Antibody variants against a bacterial acyl carrier protein

Target, acyl carrier protein: MDRSQIYAKVAAIIANILKINEDTVTLDSSLESLGADSLNRVEFVIELEDAFGIEINDEDAEKLATVGQIVDYIERLVSAKQS

Starting antibody Fv: VH: QVQLQQSGPRLVRPSQTLSLTCAISGDSITSSDVYWSWIRQSPSRGLEWLGRTSVNRYGSDDYAVSVKSRITVNPDTSRNQFTLQLNSVTPEDTALYYCARVFDSFFRATSYIDYWGQGTLVTVSS VL: QSALTQPASVSGSPGQSITISCTGTSSDIRLLQLLSWYQQHPDKAPKVLLYEATKRPSGVSSRFSGSKSGNTASLTISGLQAEDQADYHCSSLDREEGQVFGGGTKLTVL

A model of the two together, with the target as the first chain:
Amino acid sequence: MDRSQIYAKVAAIIANILKINEDTVTLDSSLESLGADSLNRVEFVIELEDAFGIEINDEDAEKLATVGQIVDYIERLVSAKQS
Amino acid sequence: QVQLQQSGPRLVRPSQTLSLTCAISGDSITSSDVYWSWIRQSPSRGLEWLGRTSVNRYGSDDYAVSVKSRITVNPDTSRNQFTLQLNSVTPEDTALYYCARVFDSFFRATSYIDYWGQGTLVTVSS
Amino acid sequence: QSALTQPASVSGSPGQSITISCTGTSSDIRLLQLLSWYQQHPDKAPKVLLYEATKRPSGVSSRFSGSKSGNTASLTISGLQAEDQADYHCSSLDREEGQVFGGGTKLTVL
């Protein structure tokens, strides 16, 4: 799965959870500034784990503030699984 | 020390509007990572969340489905308080009403009610 | 029905341990991460005992502990004392219903 495919899935998940237009999500978007709260964070982590077949530990999840950070993180984990 | 002080009428007639105020001291209504909520308690329904607002979270107002058509929760930043307005009340709205501060952090993925008002028993009766 | 389910009452003797359960109707165990427990004495507002199902705020006695398994969270009170006699409520967040509460559990200390 390439970076653009990862971004597309991440943006769709964000848009669905926050009930916003997918087109408003950019790599620089801050999830907190988009209005995300604690429930949204829990749901978002669950959806990312399901969509990419990964496990996101609590320490790493605390560092994922922007869409770009999330995409980079997922790309790293998906690449590691393929080795 | 954060304190939530409630005020408002204790008797309201059916079909009228119930209005309660929660004054905040020791904190600002504009604080980050919080929601300002109303919760009521009755013998038949127990604790029941009614709704919430936040000054700093865009699009953050939310209301319980059971009261959504009749309720408004409004912040007042100039007075450092927030209000509950529940329209068209019936005797089923008789309850002990609490205002509350909810700590809610996106980054910590945590949420809990850390301060409660003293409670206001509101009776809806003719 | 999306309510959290608690037993209506539990009882114990001073010095014993008791456990109060809180079971969601959803099988989504990850939402227990947002579960909190409240103690309410008669004629008083509730006060938080635990958050994130298992964590204690500063100032809450280590006699109160929490656990989770499946769709059930549990509050355990060890070394039961007379002042523990109160109502206990669990609460969590639901995407569709907002903040939800269990029906409450009355603890009697015999």

The site centres on the target's helical stretch from S38 to I46 and the loop residues A36 and D37 just before it. Target residues carry no prefix, while H: and L: mark the antibody's heavy and light chains, each numbered sequentially. All structures and binding effects here are computed, and only experiments could confirm them.

1. Problem: H:Y35 hydrogen-bonds to D37 and rests against it, while H:F107 touches E32 and A65 and makes a backbone hydrogen bond to R41. What does H:Y35N/H:F107L do? Solution: The variant is more likely to bind, by the model, and becomes the current lead. H:N35 has no stable contact, H:L107 keeps only the backbone bond, and L:R95 stops packing against E43. These losses do not explain the gain.

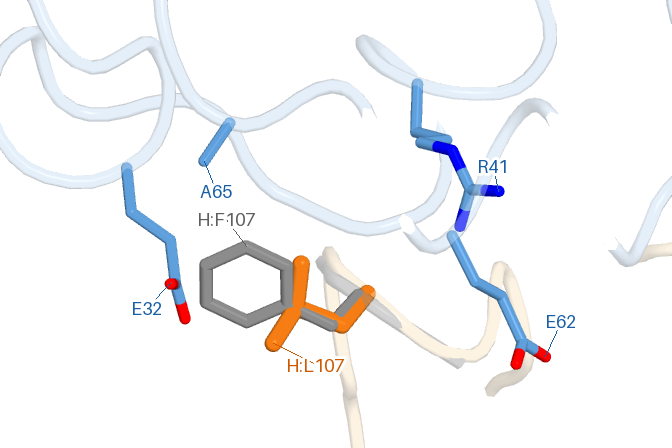
H:F107L near E32, R41, E62 and A65, with the old side chain gray, the new one orange and target residues blue. The close-ups each come from a single predicted structure, whose polar contacts are dashed; the discussion ignores those that don't recur across predictions.

2. Problem: H:Y58, in CDR-H2, only grazes G35. How does H:Y58G fare? Solution: The model finds binding about as likely, so the current lead stands. Glycine makes no lasting contact, and the ring probably contributes little.

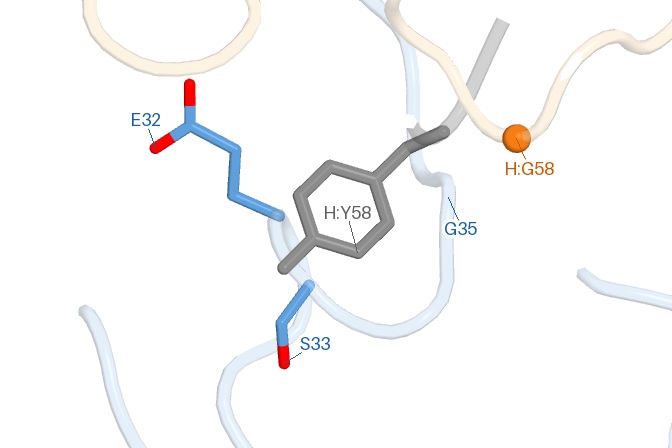
H:Y58G beside E32, S33 and G35.

3. Problem: In CDR-H3, H:D104 sits against S38 and hydrogen-bonds to its backbone and side chain, but lies near the similarly charged D37. H:T110 brushes S38. What follows from H:D104Y/H:T110H? Solution: Binding is far less likely, by the model. No reliable pose emerges, so new contacts cannot be read. Losing the bonds to S38 is a plausible cause, though either mutation could contribute.

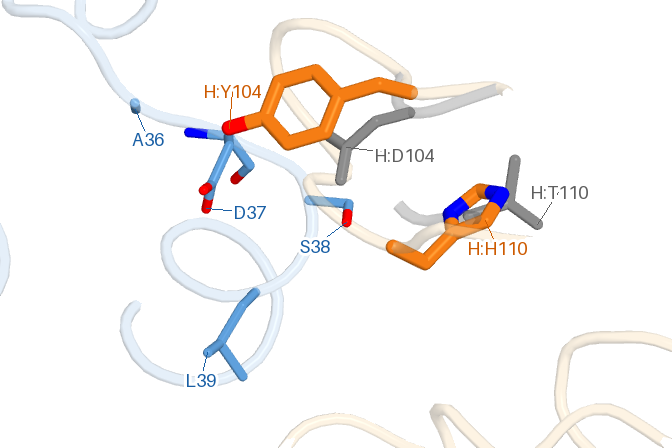
H:D104Y/H:T110H overlaid on the earlier pose, with A36, D37, S38 and L39.

4. Problem: H:D104S/H:A109S puts serine in place of both the aspartate bonded to S38 and the alanine lying against R41. What happens? Solution: By the model, this pair is much less likely to bind, and its placement is uncertain. Serine may be a poor substitute for the longer, charged aspartate, but the added polarity beside R41 could also matter.

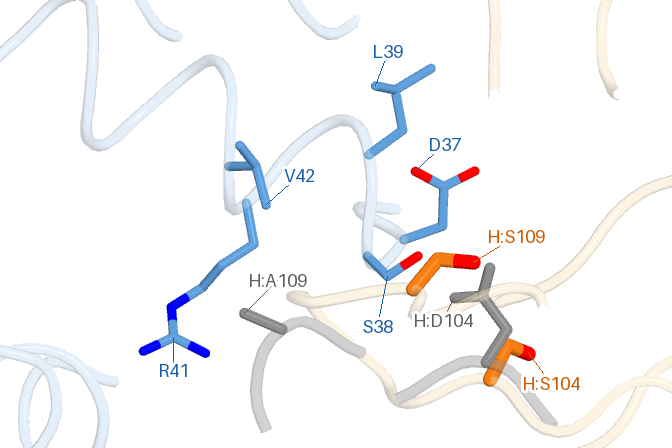
H:D104S/H:A109S overlaid on the earlier pose, with D37, S38, R41 and V42.

5. Problem: In the current lead, H:R52 skims D37, and L:L34 in CDR-L1 nestles against S38, L39 and V42. What about H:R52H/L:L34A? Solution: The predicted chance of binding falls sharply, with no dependable pose. Alanine probably leaves the hydrophobic L39 and V42 poorly covered, although its effect cannot be separated from the histidine's.

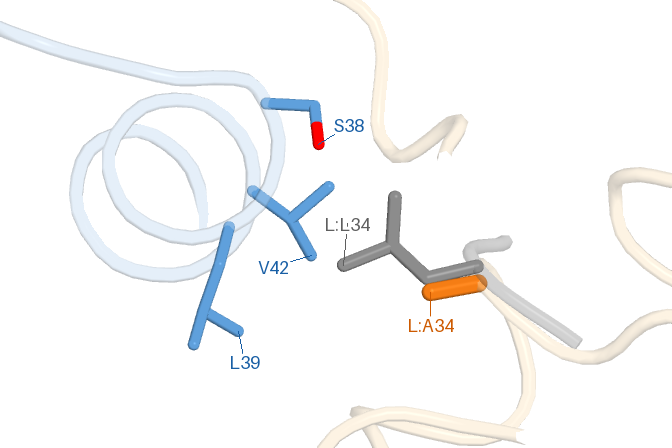
L:L34A overlaid on the earlier pose, with S38, L39 and V42.

6. Problem: H:R108, in CDR-H3, lightly touches R41 and E62. Where does H:R108T leave the design? Solution: It is about as likely to bind, by the model, and the mutation is not kept. Threonine still grazes E62, while L:Q33 loses contact with V42. The long, positive side chain seems dispensable.

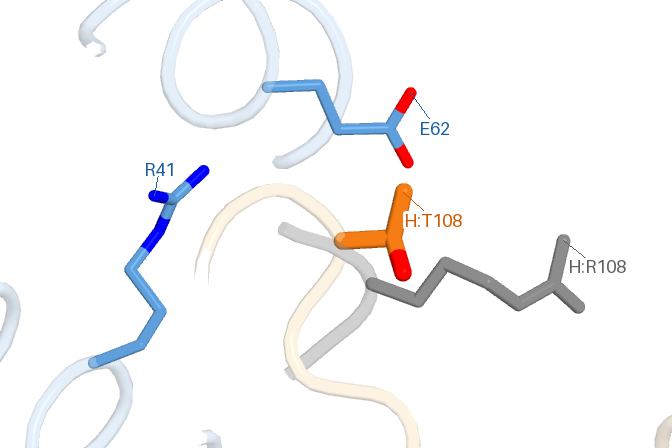
H:R108T beside R41 and E62.

7. Problem: H:D104 bonds to S38, and L:R95 in CDR-L3 forms a salt bridge with E43. What does H:D104R/L:R95M bring? Solution: The model makes this variant far less likely to bind and cannot place it reliably. Methionine cannot form the salt bridge, and arginine cannot accept hydrogen bonds as aspartate does, so both may hurt.

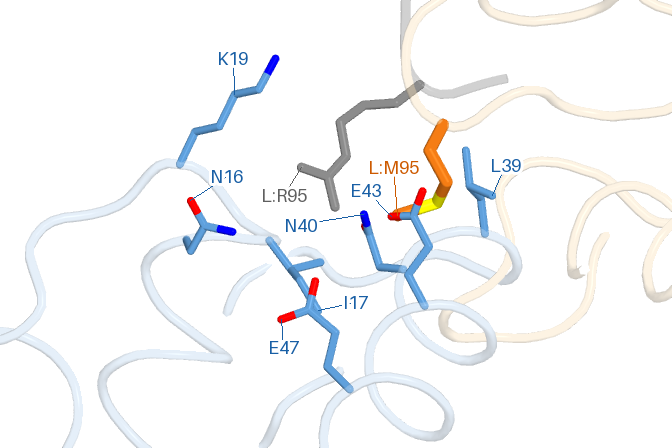
L:R95M overlaid on the earlier pose, with N16, I17, K19 and E43.

8. Problem: H:L107 holds R41 through its backbone, and H:D104 engages S38. How does H:D104Y/H:L107A compare? Solution: Binding becomes much less likely in the model, and the pose is unresolved. Alanine could in principle keep a backbone bond, so suspicion falls mainly on the tyrosine.

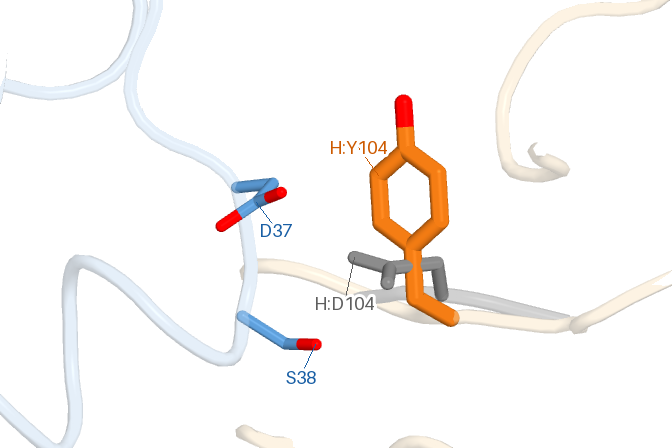
H:D104Y beside D37 and S38.

9. Problem: H:D104A/L:L93I trims the aspartate at S38 and reshapes the CDR-L3 leucine touching L39. What is the effect? Solution: This design is far less likely to bind, by the model, and has no trustworthy pose. Isoleucine is a conservative replacement, which suggests, without proving, that the missing carboxylate matters more.

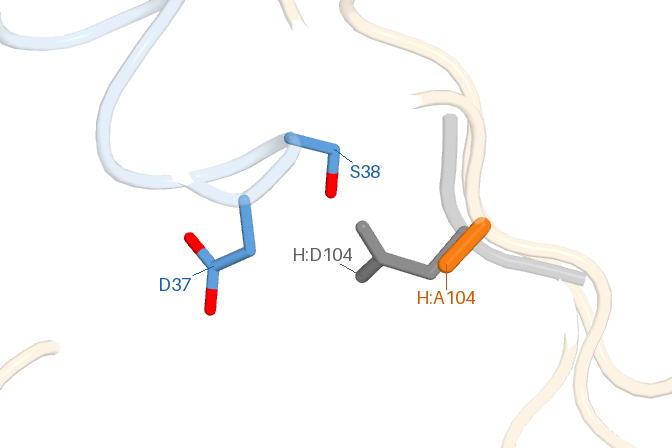
H:D104A overlaid on the earlier pose, with D37 and S38.

10. Problem: H:N35, in CDR-H1, has no regular partner, and H:R108 just reaches R41 and E62. What comes of H:N35Y/H:R108S? Solution: The model judges it more likely to bind, and both mutations enter the current lead. The restored tyrosine lies against D37 and hydrogen-bonds to it, while serine grazes R41 and E62. Elsewhere, H:L107 meets A65 and L:R30 gains a salt bridge to E43. The tyrosine plausibly helps, but it is not changed alone, and trial 1 improved while removing it.

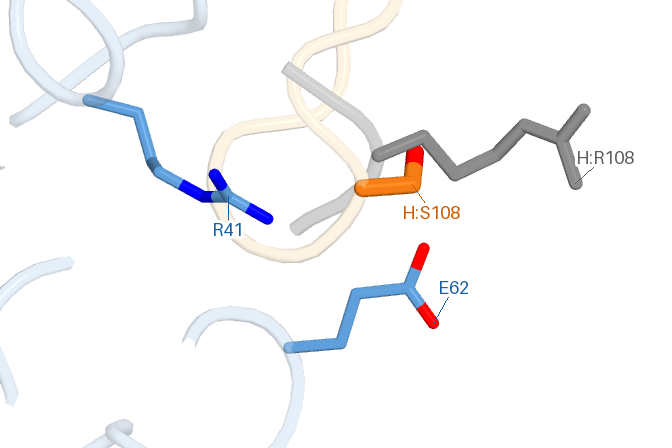
H:R108S beside R41 and E62.

11. Problem: H:D104 still bonds to S38, close to D37. What does H:D104Y do alone? Solution: It leaves the antibody far less likely to bind, by the model, with no settled pose. Here the cost belongs to this position. S38 begins a helix, where exposed backbone NH groups often welcome a carboxylate, and that may outweigh repulsion from D37.

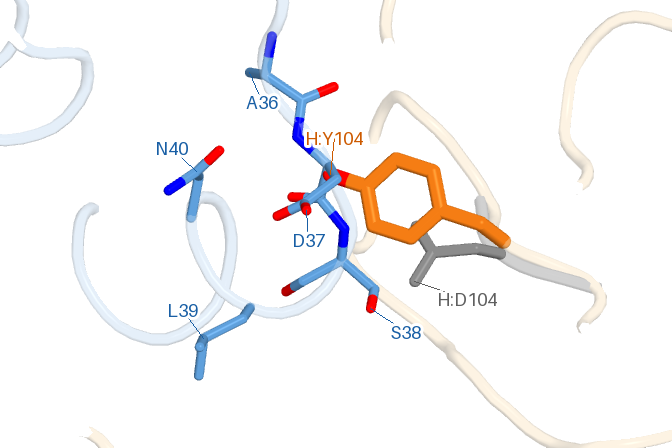
H:D104Y overlaid on the earlier pose, with A36, D37, S38, L39 and N40.

12. Problem: H:R57 in CDR-H2 has glancing contact with D37, as H:S111 in CDR-H3 does with S38. How does H:R57K/H:S111D perform? Solution: Binding is less likely, by the model. Lysine finds no stable partner, aspartate still brushes S38, and H:Y35 loses its hydrogen bond to D37, although L:R30 now touches L39. A disturbed network around D37, or extra negative charge near it, may be responsible.

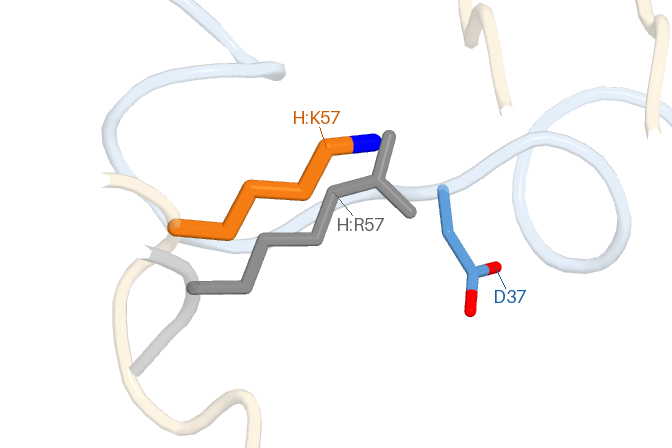
H:R57K beside D37.

13. Problem: H:D104R alone reverses the charge of the residue bonded to S38, next to the negative D37. What results? Solution: The model rates binding as far less likely and gives no clear pose. Any attraction to D37 apparently cannot replace the fit of aspartate at S38.

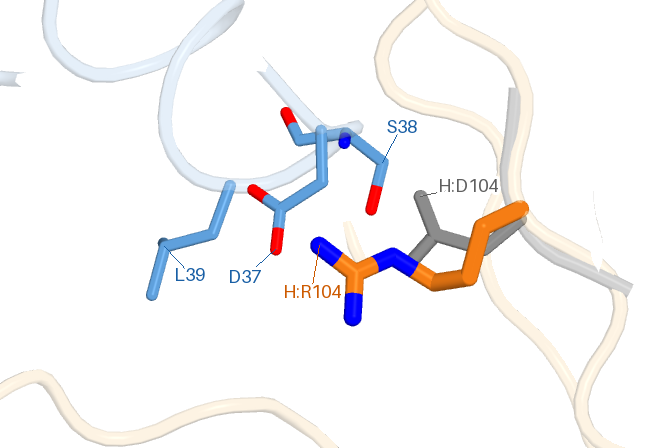
H:D104R overlaid on the earlier pose, with D37, S38 and L39.

14. Problem: H:S105, in CDR-H3, scarcely touches S38. What does H:S105N change? Solution: The variant is more likely to bind, by the model, and becomes the current lead. Asparagine also only grazes S38. However, H:F106 gains contact with F44 while losing its backbone bond to R41, and L:R95 settles against I17. The benefit may be indirect, through a small adjustment of the loop.

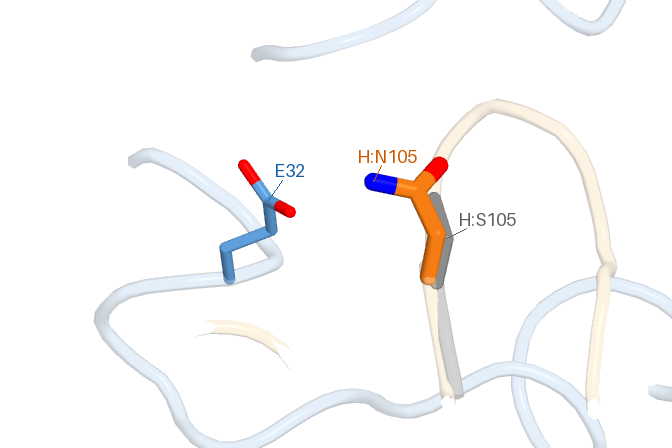
H:S105N shown with E32.

15. Problem: H:R52 in CDR-H2 now forms a salt bridge with D37, and H:A109 rests on R41. What happens with H:R52N/H:A109Y? Solution: By the model, binding is far less likely. H:N52 has no lasting contact, H:Y109 lies against R41 and V42, and the pose shifts. Backbone bonds form from H:F106 to R41 and H:T110 to S38, and L:R30 meets V45. Meanwhile H:F106 leaves F44, H:L107 leaves A65, and L:R95 loses its bond to the I17 backbone. The lost salt bridge, the added bulk or both probably outweigh the new contacts.

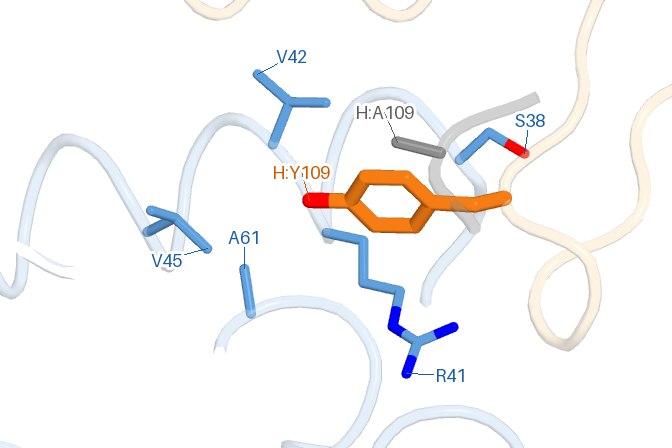
H:A109Y among S38, R41, V42, V45 and A61.

The best design comes from trial 14 and is far more likely to bind than the start, by the model. It carries H:S105N/H:F107L/H:R108S, with H:Y35 restored: VH: QVQLQQSGPRLVRPSQTLSLTCAISGDSITSSDVYWSWIRQSPSRGLEWLGRTSVNRYGSDDYAVSVKSRITVNPDTSRNQFTLQLNSVTPEDTALYYCARVFDNFLSATSYIDYWGQGTLVTVSS VL: QSALTQPASVSGSPGQSITISCTGTSSDIRLLQLLSWYQQHPDKAPKVLLYEATKRPSGVSSRFSGSKSGNTASLTISGLQAEDQADYHCSSLDREEGQVFGGGTKLTVL

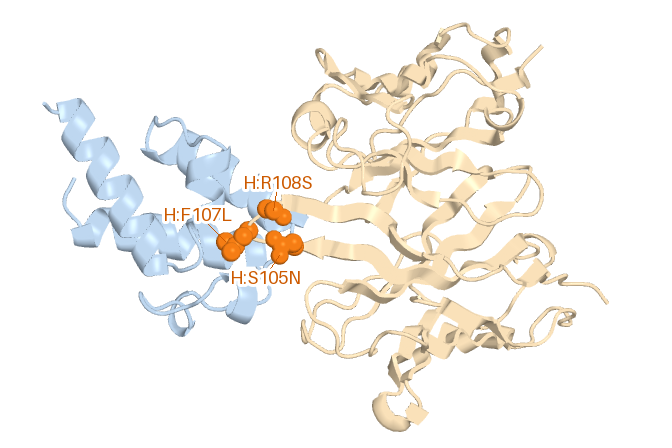
The final complex, with the target pale blue, the antibody pale orange and side chains that differ from the start as orange spheres.

What does this target want? Most clearly, the predictions favor aspartate at H:104, hydrogen-bonded to S38. Around D37, they favor a hydrogen-bonding ring at H:Y35 and arginines at H:R52 and H:R57. Hydrophobic H:F106 covers L31, A36 and F44, H:L107 meets A65, and L:L34 and L:L93 cover the L39 and V42 patch. Small H:A109 fits against R41, and positive L:R95 pairs with E43. These further preferences rest on modelled contacts or paired mutations, so they are less certain.

The predictions also favor asparagine at H:105 and tolerate smaller residues at H:58 and H:108. They argue against replacing H:D104, even to relieve its apparent charge conflict, and more tentatively against shrinking L:L34, enlarging H:A109 or removing the salt bridges to D37 and E43.